Biochemist: The target is a nucleotidyltransferase domain-containing protein from Bacillota, and the site mixes greasy side chains with amides and positive charges across helices and loops. How does a nanobody cover the nonpolar parts without stranding polar groups away from water?

The target sequence is: MKPSEILSITSDEYQNVLGKNLCGIYIHGSLAFGCFNWNKSDIDFLVVVYENLTQAQKEALIRTLLRLNQAAPPKGFEMSVVLYGDCKDFNHPTPFQLHFSNAHIKEIVGNLSKYCRTMNGTDCDLAAHFTVVKKVGIVQYGKPIGREIYAY

The starting nanobody is: DVQLVESGGGLVQPGGSLRLSCAASGFTEYIIAMGWFRQAPGKEREFIGAIKSVGGSTYYAISERGRFTISRDNSKNTLYLQMNSLRPEDTAVYYCAATFYYLDLDKIPDLDLYWGQGTLVTVSS

Structure prediction before any mutation:
Amino acid sequence: MKPSEILSITSDEYQNVLGKNLCGIYIHGSLAFGCFNWNKSDIDFLVVVYENLTQAQKEALIRTLLRLNQAAPPKGFEMSVVLYGDCKDFNHPTPFQLHFSNAHIKEIVGNLSKYCRTMNGTDCDLAAHFTVVKKVGIVQYGKPIGREIYAY
Amino acid sequence: DVQLVESGGGLVQPGGSLRLSCAASGFTEYIIAMGWFRQAPGKEREFIGAIKSVGGSTYYAISERGRFTISRDNSKNTLYLQMNSLRPEDTAVYYCAATFYYLDLDKIPDLDLYWGQGTLVTVSS
């Protein structure tokens, strides 16, 4: 399965889970730079929402990626969910609502509810990710880059 | 929550056979591959072989000599290890492992695999 097909399925499911709360889904990393390598790259994307995620929404977003890992490259996915308001006023480090990577899979499958309750934090690299999204990012779904999402 | 429970270990005479089972529960639809490892007293844990969830293909450690066969019953979410022509050097704790990303269990760091508790196999007269 190609990365574009994987992202299309992810986007459709995330639209169903998040509804009006979903602002956009934006691809970054090696796919956006055009240097994607199946064996060495993960699929990097950012999910922007208007309001805090519910517990059920967090779990649903994670379950989508757990299922798609069968078709994903070896490094899997790198996904963060951030609030729209935090995209306009970049803080260092930038807060996130949810994060998924293969580094967290043991915590996720060990106790998904606990992971979603306790997974919060900031990431000093998110401001740089927004800059990359603005310059070379691919809009998978939602509002265009640059009008709705500021990168400094 | 995922759990892996091994069973079927015990005492067996040299030349005998034994079948180990590993029952998986929780998140089983997300398991990409399962496999067997063993750890003899005083030795490092070694890979035996694995089976992929999709397609059901198996692969074994290069050192495996064909005495062991891995199979899986997807309807029961149970992994099996059939061990034949057992020798005293096969005495070890046998572990079931699962991964939720990347198919090659022998290339995933031990900390990234989900493990069962192990079952002891003793091969002795």
């Amino acid at each position: 399965m190609k990365p574009s097909e994987i992202l299309s399925i992810t986007s459709d499911e995330y639209q169903n889970v998040l509804g009006k709360n979903l602002c956009g889904i934006y691809i970054h990393g090696s796919l956006a730079f055009g240097c994607f390598n199946w064996n060495k790259s993960d699929i990097d994307f950012l999910v922007v929402v208007y309001e805090n995620l519910t517990q059920a929404q967090k779990e649903a977003l994670i379950r989508t990626l757990l299922r798609l890992n069968q078709a994903a490259p070896p490094k899997g996915f790198e996904m963060s969910v951030v609030l729209y308001g935090d995209c306009k006023d970049f803080n260092h480090p930038t807060p996130f609502q949810l994060h998924f990577s293969n580094a967290h899979i043991k915590e996720i499958v060990g106790n998904l509810s606990k992971y979603c309750r306790t997974m919060n934090g900031t990431d000093c690299d998110l401001a740089a990710h927004f800059t990359v999204v603005k310059k070379v990012g691919i809009v998978q779904y939602g509002k265009p880059i640059g009008r709705e999402i500021y990168a400094y | 929550d995922v759990q892996l429970v091994e069973s079927g270990g015990g005492l067996v005479q040299p030349g005998g056979s034994l079948r180990l089972s590993c029952a998986a529960s929780g998140f089983t639809e997300y398991i990409i591959a399962m496999g067997w490892f063993r750890q003899a007293p005083g030795k490092e844990r070694e890979f035996i072989g694995a089976i992929k969830s999709v397609g059901g293909s198996t692969y074994y450690a290069i050192s495996e000599r064909g005495r062991f066969t891995i199979s899986r019953d997807n309807s029961k979410n149970t992994l099996y290890l059939q061990m034949n022509s057992l020798r005293p050097e096969d005495t070890a704790v046998y572990y079931c492992a699962a991964t939720f990303y990347y198919l090659d269990l022998d290339k995933i760091p031990d900390l990234d695999l989900y493990w069962g508790q192990g079952t002891l196999v003793t091969v002795s007269s």

Structural biologist: Every structure and binding outcome here is computed rather than measured. Numbering runs sequentially along each chain, not by an antibody scheme.

Biochemist: In the first round, is p.Tyr101Ile an improvement or a regression over the start?

Structural biologist: A predicted improvement, so it becomes the running best. In CDR3, isoleucine lies against target Asn102 and Ile105, as tyrosine does. Binder Asp112 gains a salt bridge to target Lys106, while binder Tyr102 loosens from target Pro74. The smaller side chain may let the loop settle differently.

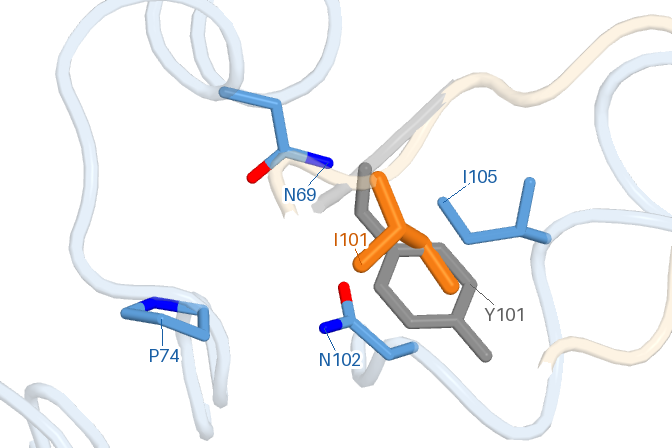
Binder p.Tyr101Ile, old side chain gray and new orange, with target Asn69, Pro74, Asn102 and Ile105 in blue. Only one of the repeated predictions is pictured each time, with dashes for its possible hydrogen bonds; the text counts only contacts that most of the models share.

Biochemist: Does p.Val54Leu leave binding unchanged?

Structural biologist: Essentially yes, as modelled, so it is not kept. In CDR2, valine only grazes target Gln70, whereas the longer leucine rests against it. Binder Tyr114 also settles onto target Val109, but extra contact brings no clear benefit.

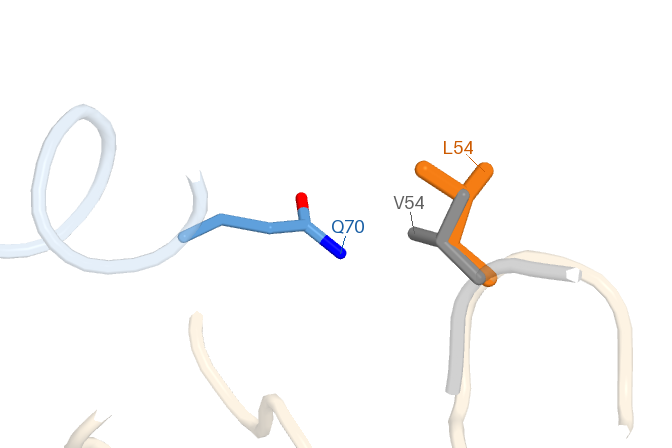
Binder p.Val54Leu beside target Gln70.

Biochemist: Does p.Tyr30Leu/p.Leu103Val impair binding?

Structural biologist: Yes, predicted binding is severely impaired, and the binder cannot be placed reliably. In the running best, CDR1 Tyr30 covers target Arg63, Leu66 and Arg67, and CDR3 Leu103 meets target Pro74. Both replacements are smaller, and either could leave its patch uncovered.

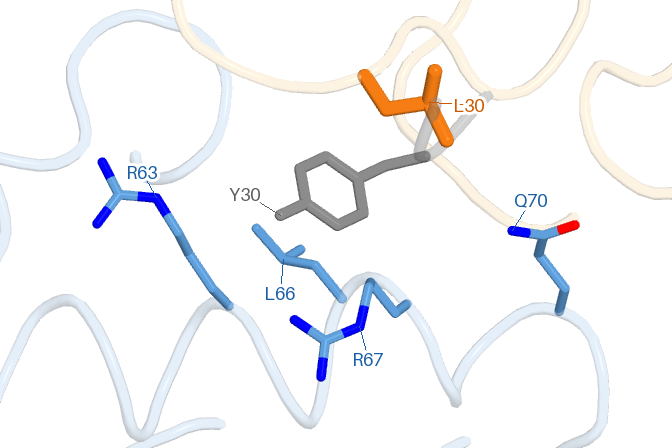
Binder p.Tyr30Leu with target Arg63, Leu66, Arg67 and Gln70.

Biochemist: Is p.Glu29Asn/p.Phe100Ile/p.Ile101Thr/p.Tyr114Thr an improvement or a regression?

Structural biologist: A large predicted regression, with no dependable complex. Beforehand, binder Glu29 and Phe100 make backbone hydrogen bonds to target Gln70 and Asn69, respectively. Binder Phe100, Ile101 and, marginally, Tyr114 touch the target helix bearing Ile105 and Val109, so shrinking them plausibly removes hydrophobic cover.

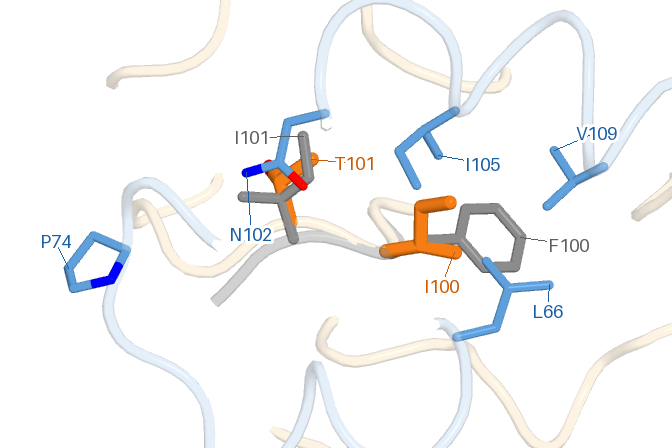
Binder p.Phe100Ile/p.Ile101Thr, overlaid on the earlier pose, with target Asn102, Ile105 and Val109.

Biochemist: Does p.Phe27Met/p.Tyr102Val leave binding unchanged?

Structural biologist: Yes, predicted binding is about level, and the running best stands. CDR1 Phe27 touches target Arg63, Leu66, Val109 and Leu112; methionine retains only the last. Possibly in compensation, binder Val102 sits against target Gln70, which tyrosine merely brushes, and binder Asp1 hydrogen-bonds to the backbone of target Leu112.

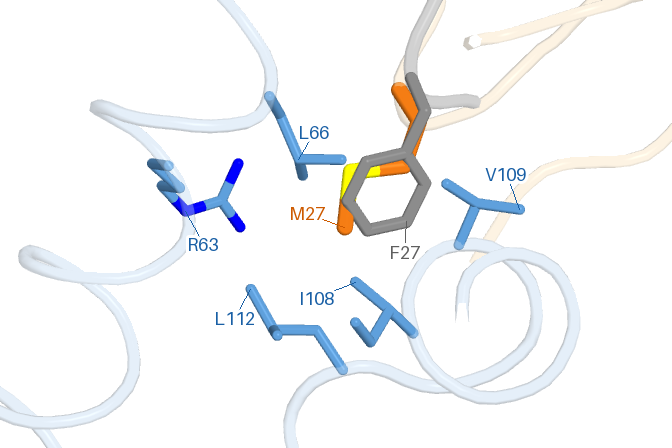
Binder p.Phe27Met with target Arg63, Leu66, Val109 and Leu112.

Biochemist: Does p.Leu111Glu impair binding?

Structural biologist: Yes, computed binding is weaker. This CDR3 leucine has no steady target partner, and glutamate hardly reaches target Lys106. That lysine loses its salt bridge with binder Asp112 and its backbone hydrogen bond with binder Leu113, which may outweigh binder Tyr114 gaining contact with target Val109.

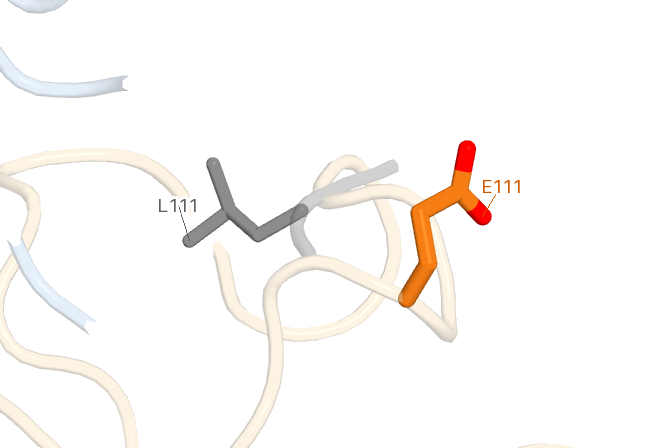
Binder p.Leu111Glu, with the old binder overlaid on the new pose and no target residue near enough to draw.

Biochemist: Is p.Phe27Leu/p.Asp112Pro a step forward or back?

Structural biologist: A long step back in predicted binding, with no trustworthy placement. The binder gives up both the ring against target Leu66, Val109 and Leu112 and the CDR3 salt bridge to target Lys106. Proline also restricts the backbone, but these effects cannot be separated.

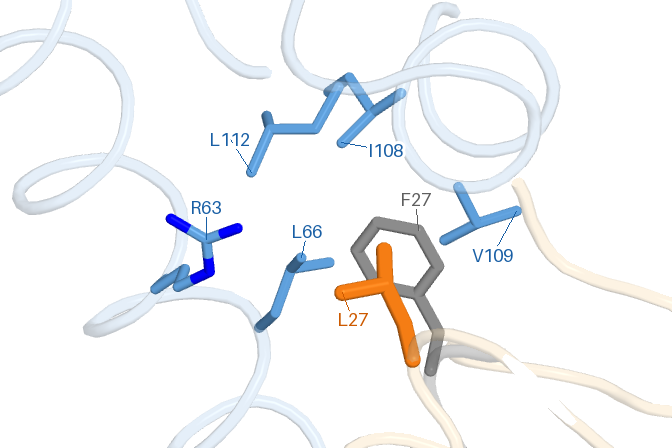
Binder p.Phe27Leu with target Arg63, Leu66, Val109 and Leu112.

Biochemist: Does binding stay the same with p.Ile32Ala?

Structural biologist: No, it is predicted to fall. CDR1 Ile32 leans on target Asn69 and Gln70, while alanine just skims the latter. That glutamine gains backbone hydrogen bonds with binder Tyr30 and Ile31 and contact with binder Tyr102, apparently too little compensation in this setting.

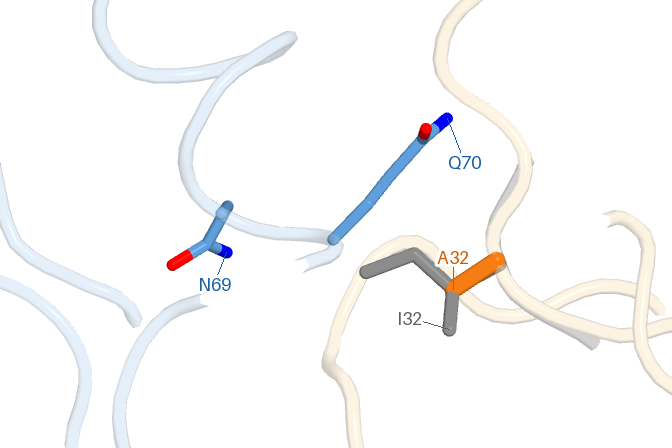
Binder p.Ile32Ala beside target Asn69 and Gln70.

Biochemist: Does p.Ile32Leu/p.Phe100Met/p.Ile101Thr/p.Leu103Phe weaken binding?

Structural biologist: Yes, greatly, in a prediction that yields no reliable arrangement. The original side chains span target Asn69, Gln70, Pro74, Asn102, Ile105 and Val109. Reshaping so much of CDR1 and CDR3 may spoil the fit, though no single mutation can be blamed.

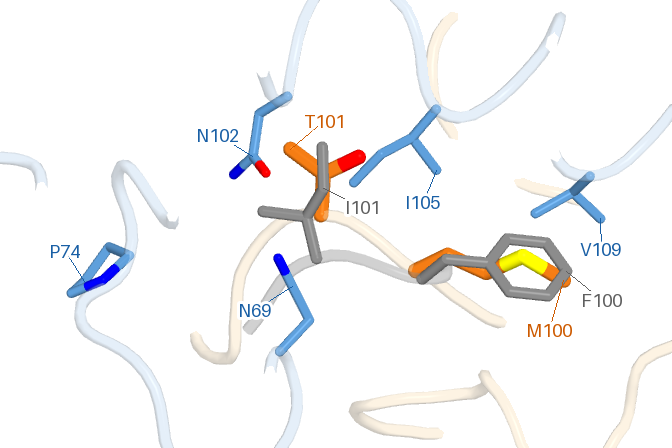
Binder p.Phe100Met/p.Ile101Thr with target Asn69, Asn102, Ile105 and Val109.

Biochemist: Is p.Phe27Glu an improvement or a regression over the running best?

Structural biologist: A large computed regression, leaving the pose uncertain. The binder's ring normally nestles among target Leu66, Val109 and Leu112. Burying a carboxylate there probably costs too much lost hydration, even with target Arg63 nearby.

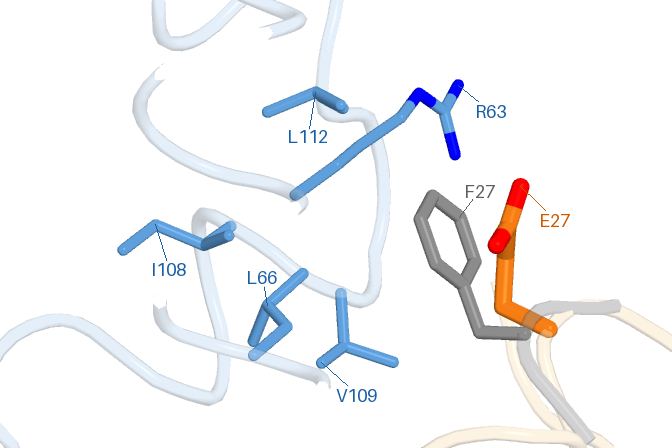
Binder p.Phe27Glu with target Arg63, Leu66, Val109 and Leu112.

Biochemist: Does p.Ile32Ala/p.Val54Leu/p.Gly55Asp/p.Leu111Glu leave binding unchanged?

Structural biologist: No, predicted binding goes up, and all four enter the running best. Binder Ala32 rests on target Gln70, which gains backbone hydrogen bonds with binder Tyr30 and Ile31. Binder Leu54 reaches target Ala71, and binder Glu111 makes a backbone hydrogen bond to target Lys106. CDR2 Asp55, like the glycine, has no stable contact. Binder Ile101 shifts from target Asn102 to Pro74, while binder Asp112 loses its salt bridge and binder Val2 its backbone bond to target Val109.

Alone, two of these mutations are unfavorable and one neutral, so their effects seem to depend on context. The contacts do not reveal what tips the balance.

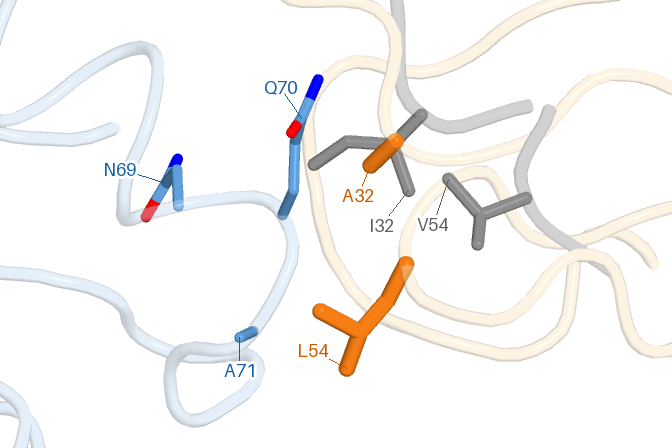
Binder p.Ile32Ala/p.Val54Leu with target Asn69, Gln70 and Ala71.

Biochemist: Does p.Phe27Tyr/p.Ile31Leu/p.Leu54Asp/p.Leu103Val impair binding?

Structural biologist: Yes, modelled binding drops sharply, and no convincing complex forms. The mutations add a hydroxyl near target Leu66, Val109 and Leu112 and a charge near target Ala71, both plausibly unwelcome on nonpolar surfaces. They also shorten the side chain on target Pro74 and alter binder Ile31, whose backbone bonds to target Gln70.

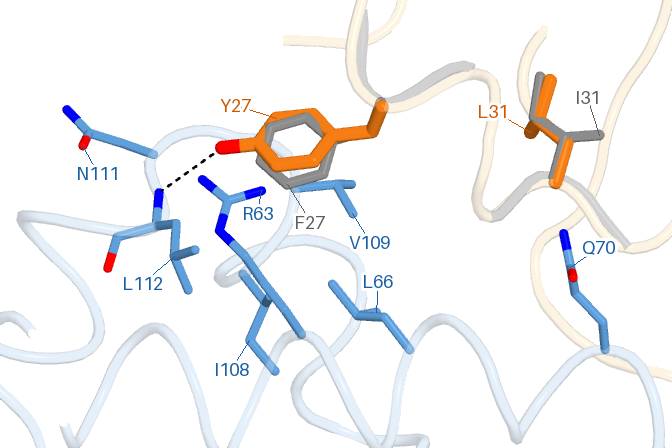
Binder p.Phe27Tyr/p.Ile31Leu with target Leu66, Gln70, Val109 and Leu112.

Biochemist: Is p.Phe27Met/p.Ala32Glu a gain or a loss?

Structural biologist: A heavy predicted loss, without a credible pose. Methionine replaces the ring on the target's hydrophobic patch, but is tolerated in the earlier pairing. Suspicion therefore leans toward glutamate crowding target Gln70 where alanine fits, although this round does not isolate it.

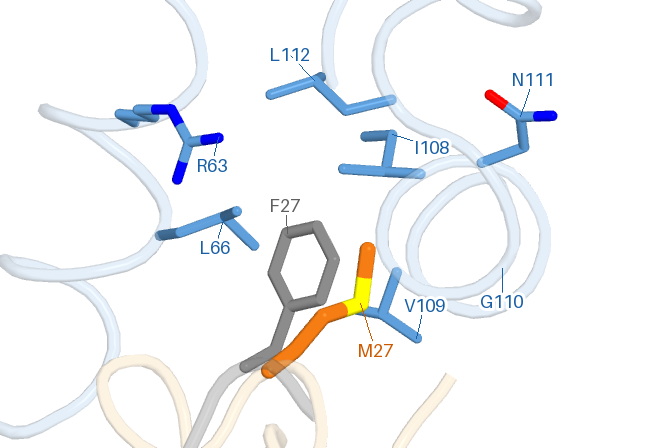
Binder p.Phe27Met, overlaid on the earlier pose, with target Leu66, Val109 and Leu112.

Biochemist: Does p.Tyr102Phe/p.Tyr114Leu leave binding as it is?

Structural biologist: No, computed binding falls steeply, and the docking is unresolved. Binder Tyr102 contacts target Trp38, Gln70, Ala71 and Ala72, while binder Tyr114 covers target Val109. Losing the first residue's polar group, the second's ring, or both may be responsible.

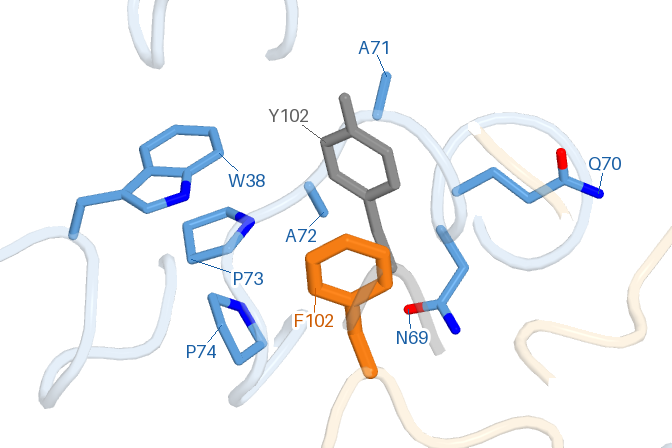
Binder p.Tyr102Phe with target Trp38, Gln70, Ala71 and Ala72.

Biochemist: Does p.Tyr30Asn/p.Ile101Met/p.Asp112Glu/p.Tyr114Phe impair binding?

Structural biologist: Yes, severely by prediction, with no secure placement. Binder Tyr30 hydrogen-bonds to target Arg63 and lies across it, Leu66 and Arg67, a span asparagine probably cannot match. The three CDR3 mutations, at contacts with target Pro74, Val109 and, faintly, Lys106, could also contribute.

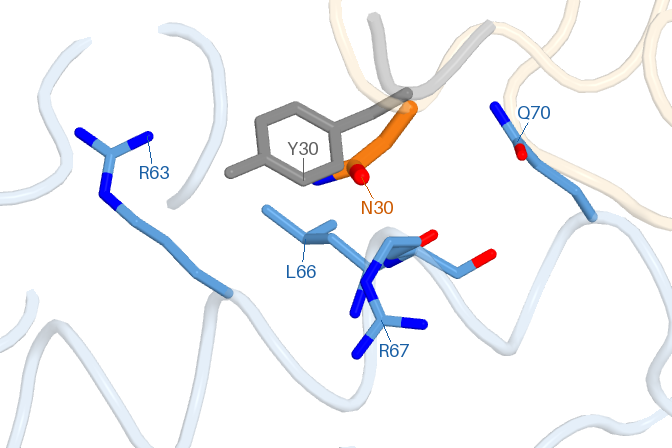
Binder p.Tyr30Asn, overlaid on the earlier pose, with target Arg63, Leu66, Arg67 and Gln70.

Biochemist: Is p.Ile31Tyr/p.Phe100Ile an improvement or a regression?

Structural biologist: A major modelled regression, with the binder's position in doubt. Binder Ile31 and Phe100 make backbone hydrogen bonds to target Gln70 and Asn69, respectively. Tyrosine's bulk might disturb CDR1, or isoleucine might cover target Ile105 and Val109 less well than the ring.

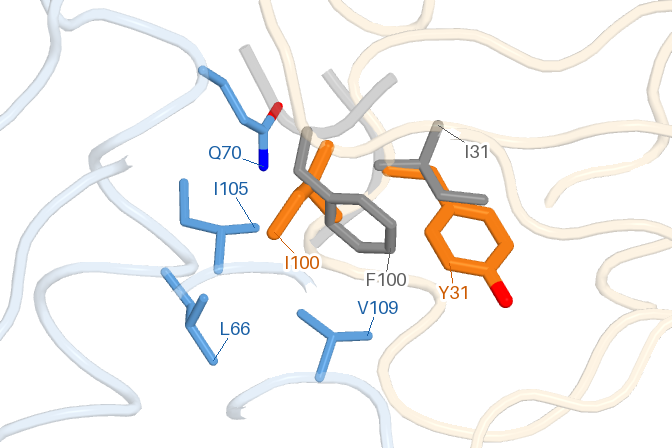
Binder p.Ile31Tyr/p.Phe100Ile with target Leu66, Gln70, Ile105 and Val109.

Biochemist: Does p.Tyr102Asn/p.Leu103Phe leave binding unchanged?

Structural biologist: No, predicted binding rises, and both are kept. Binder Asn102 gives up tyrosine's contact with target Trp38, stays against target Gln70 and Ala71, and hydrogen-bonds to the backbone of target Ala72. Binder Phe103 takes over leucine's place on target Pro74. Amides suit exposed backbone and aromatic rings stack well on proline, so either may help.

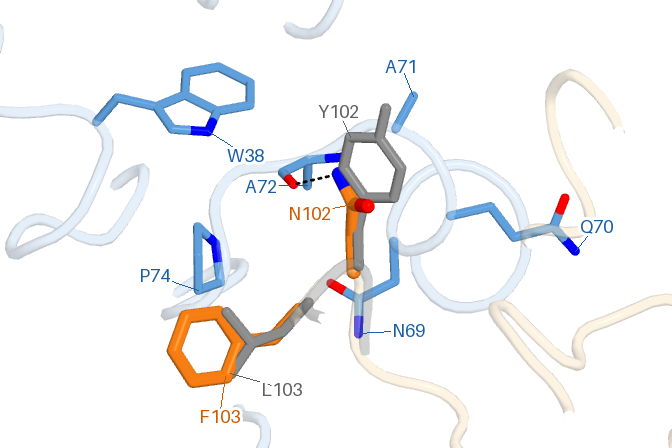
Binder p.Tyr102Asn/p.Leu103Phe with target Trp38, Gln70, Ala71, Ala72 and Pro74.

Biochemist: Which design is best overall?

Structural biologist: That one, with far better predicted binding than the start and a confidently modelled interface. It carries p.Ile32Ala/p.Val54Leu/p.Gly55Asp/p.Tyr101Ile/p.Tyr102Asn/p.Leu103Phe/p.Leu111Glu.

Its sequence is: DVQLVESGGGLVQPGGSLRLSCAASGFTEYIAAMGWFRQAPGKEREFIGAIKSLDGSTYYAISERGRFTISRDNSKNTLYLQMNSLRPEDTAVYYCAATFINFDLDKIPDEDLYWGQGTLVTVSS

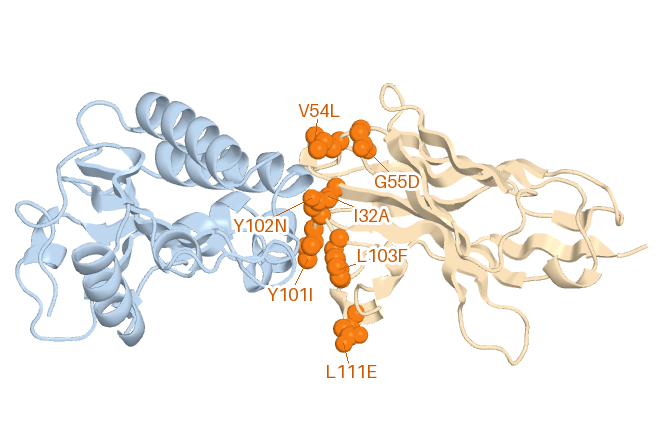
The whole final complex, target pale blue and binder pale orange, with side chains that differ from the start as orange spheres.

Biochemist: So what does this target want from a binder?

Structural biologist: The predictions favor aromatic cover on its helices: binder Phe27 on target Leu66, Val109 and Leu112, binder Tyr30 along target Arg63 and Arg67, and binder Phe100 and Tyr114 around target Val109. Of these, only position 27 is mutated alone, so the case for the others is less direct.

Around that core, they favor binder backbone hydrogen bonds to target Asn69, Gln70 and Lys106. Near the target loop, they favor a binder with isoleucine at 101, a small amide at 102 paired with a ring at 103, and leucine at 54 in company with Ala32, Asp55 and Glu111.

They argue against a negative charge at binder position 27, against combinations that strip rings from 30, 100 or 114, and against introducing Ala32 or Glu111 alone.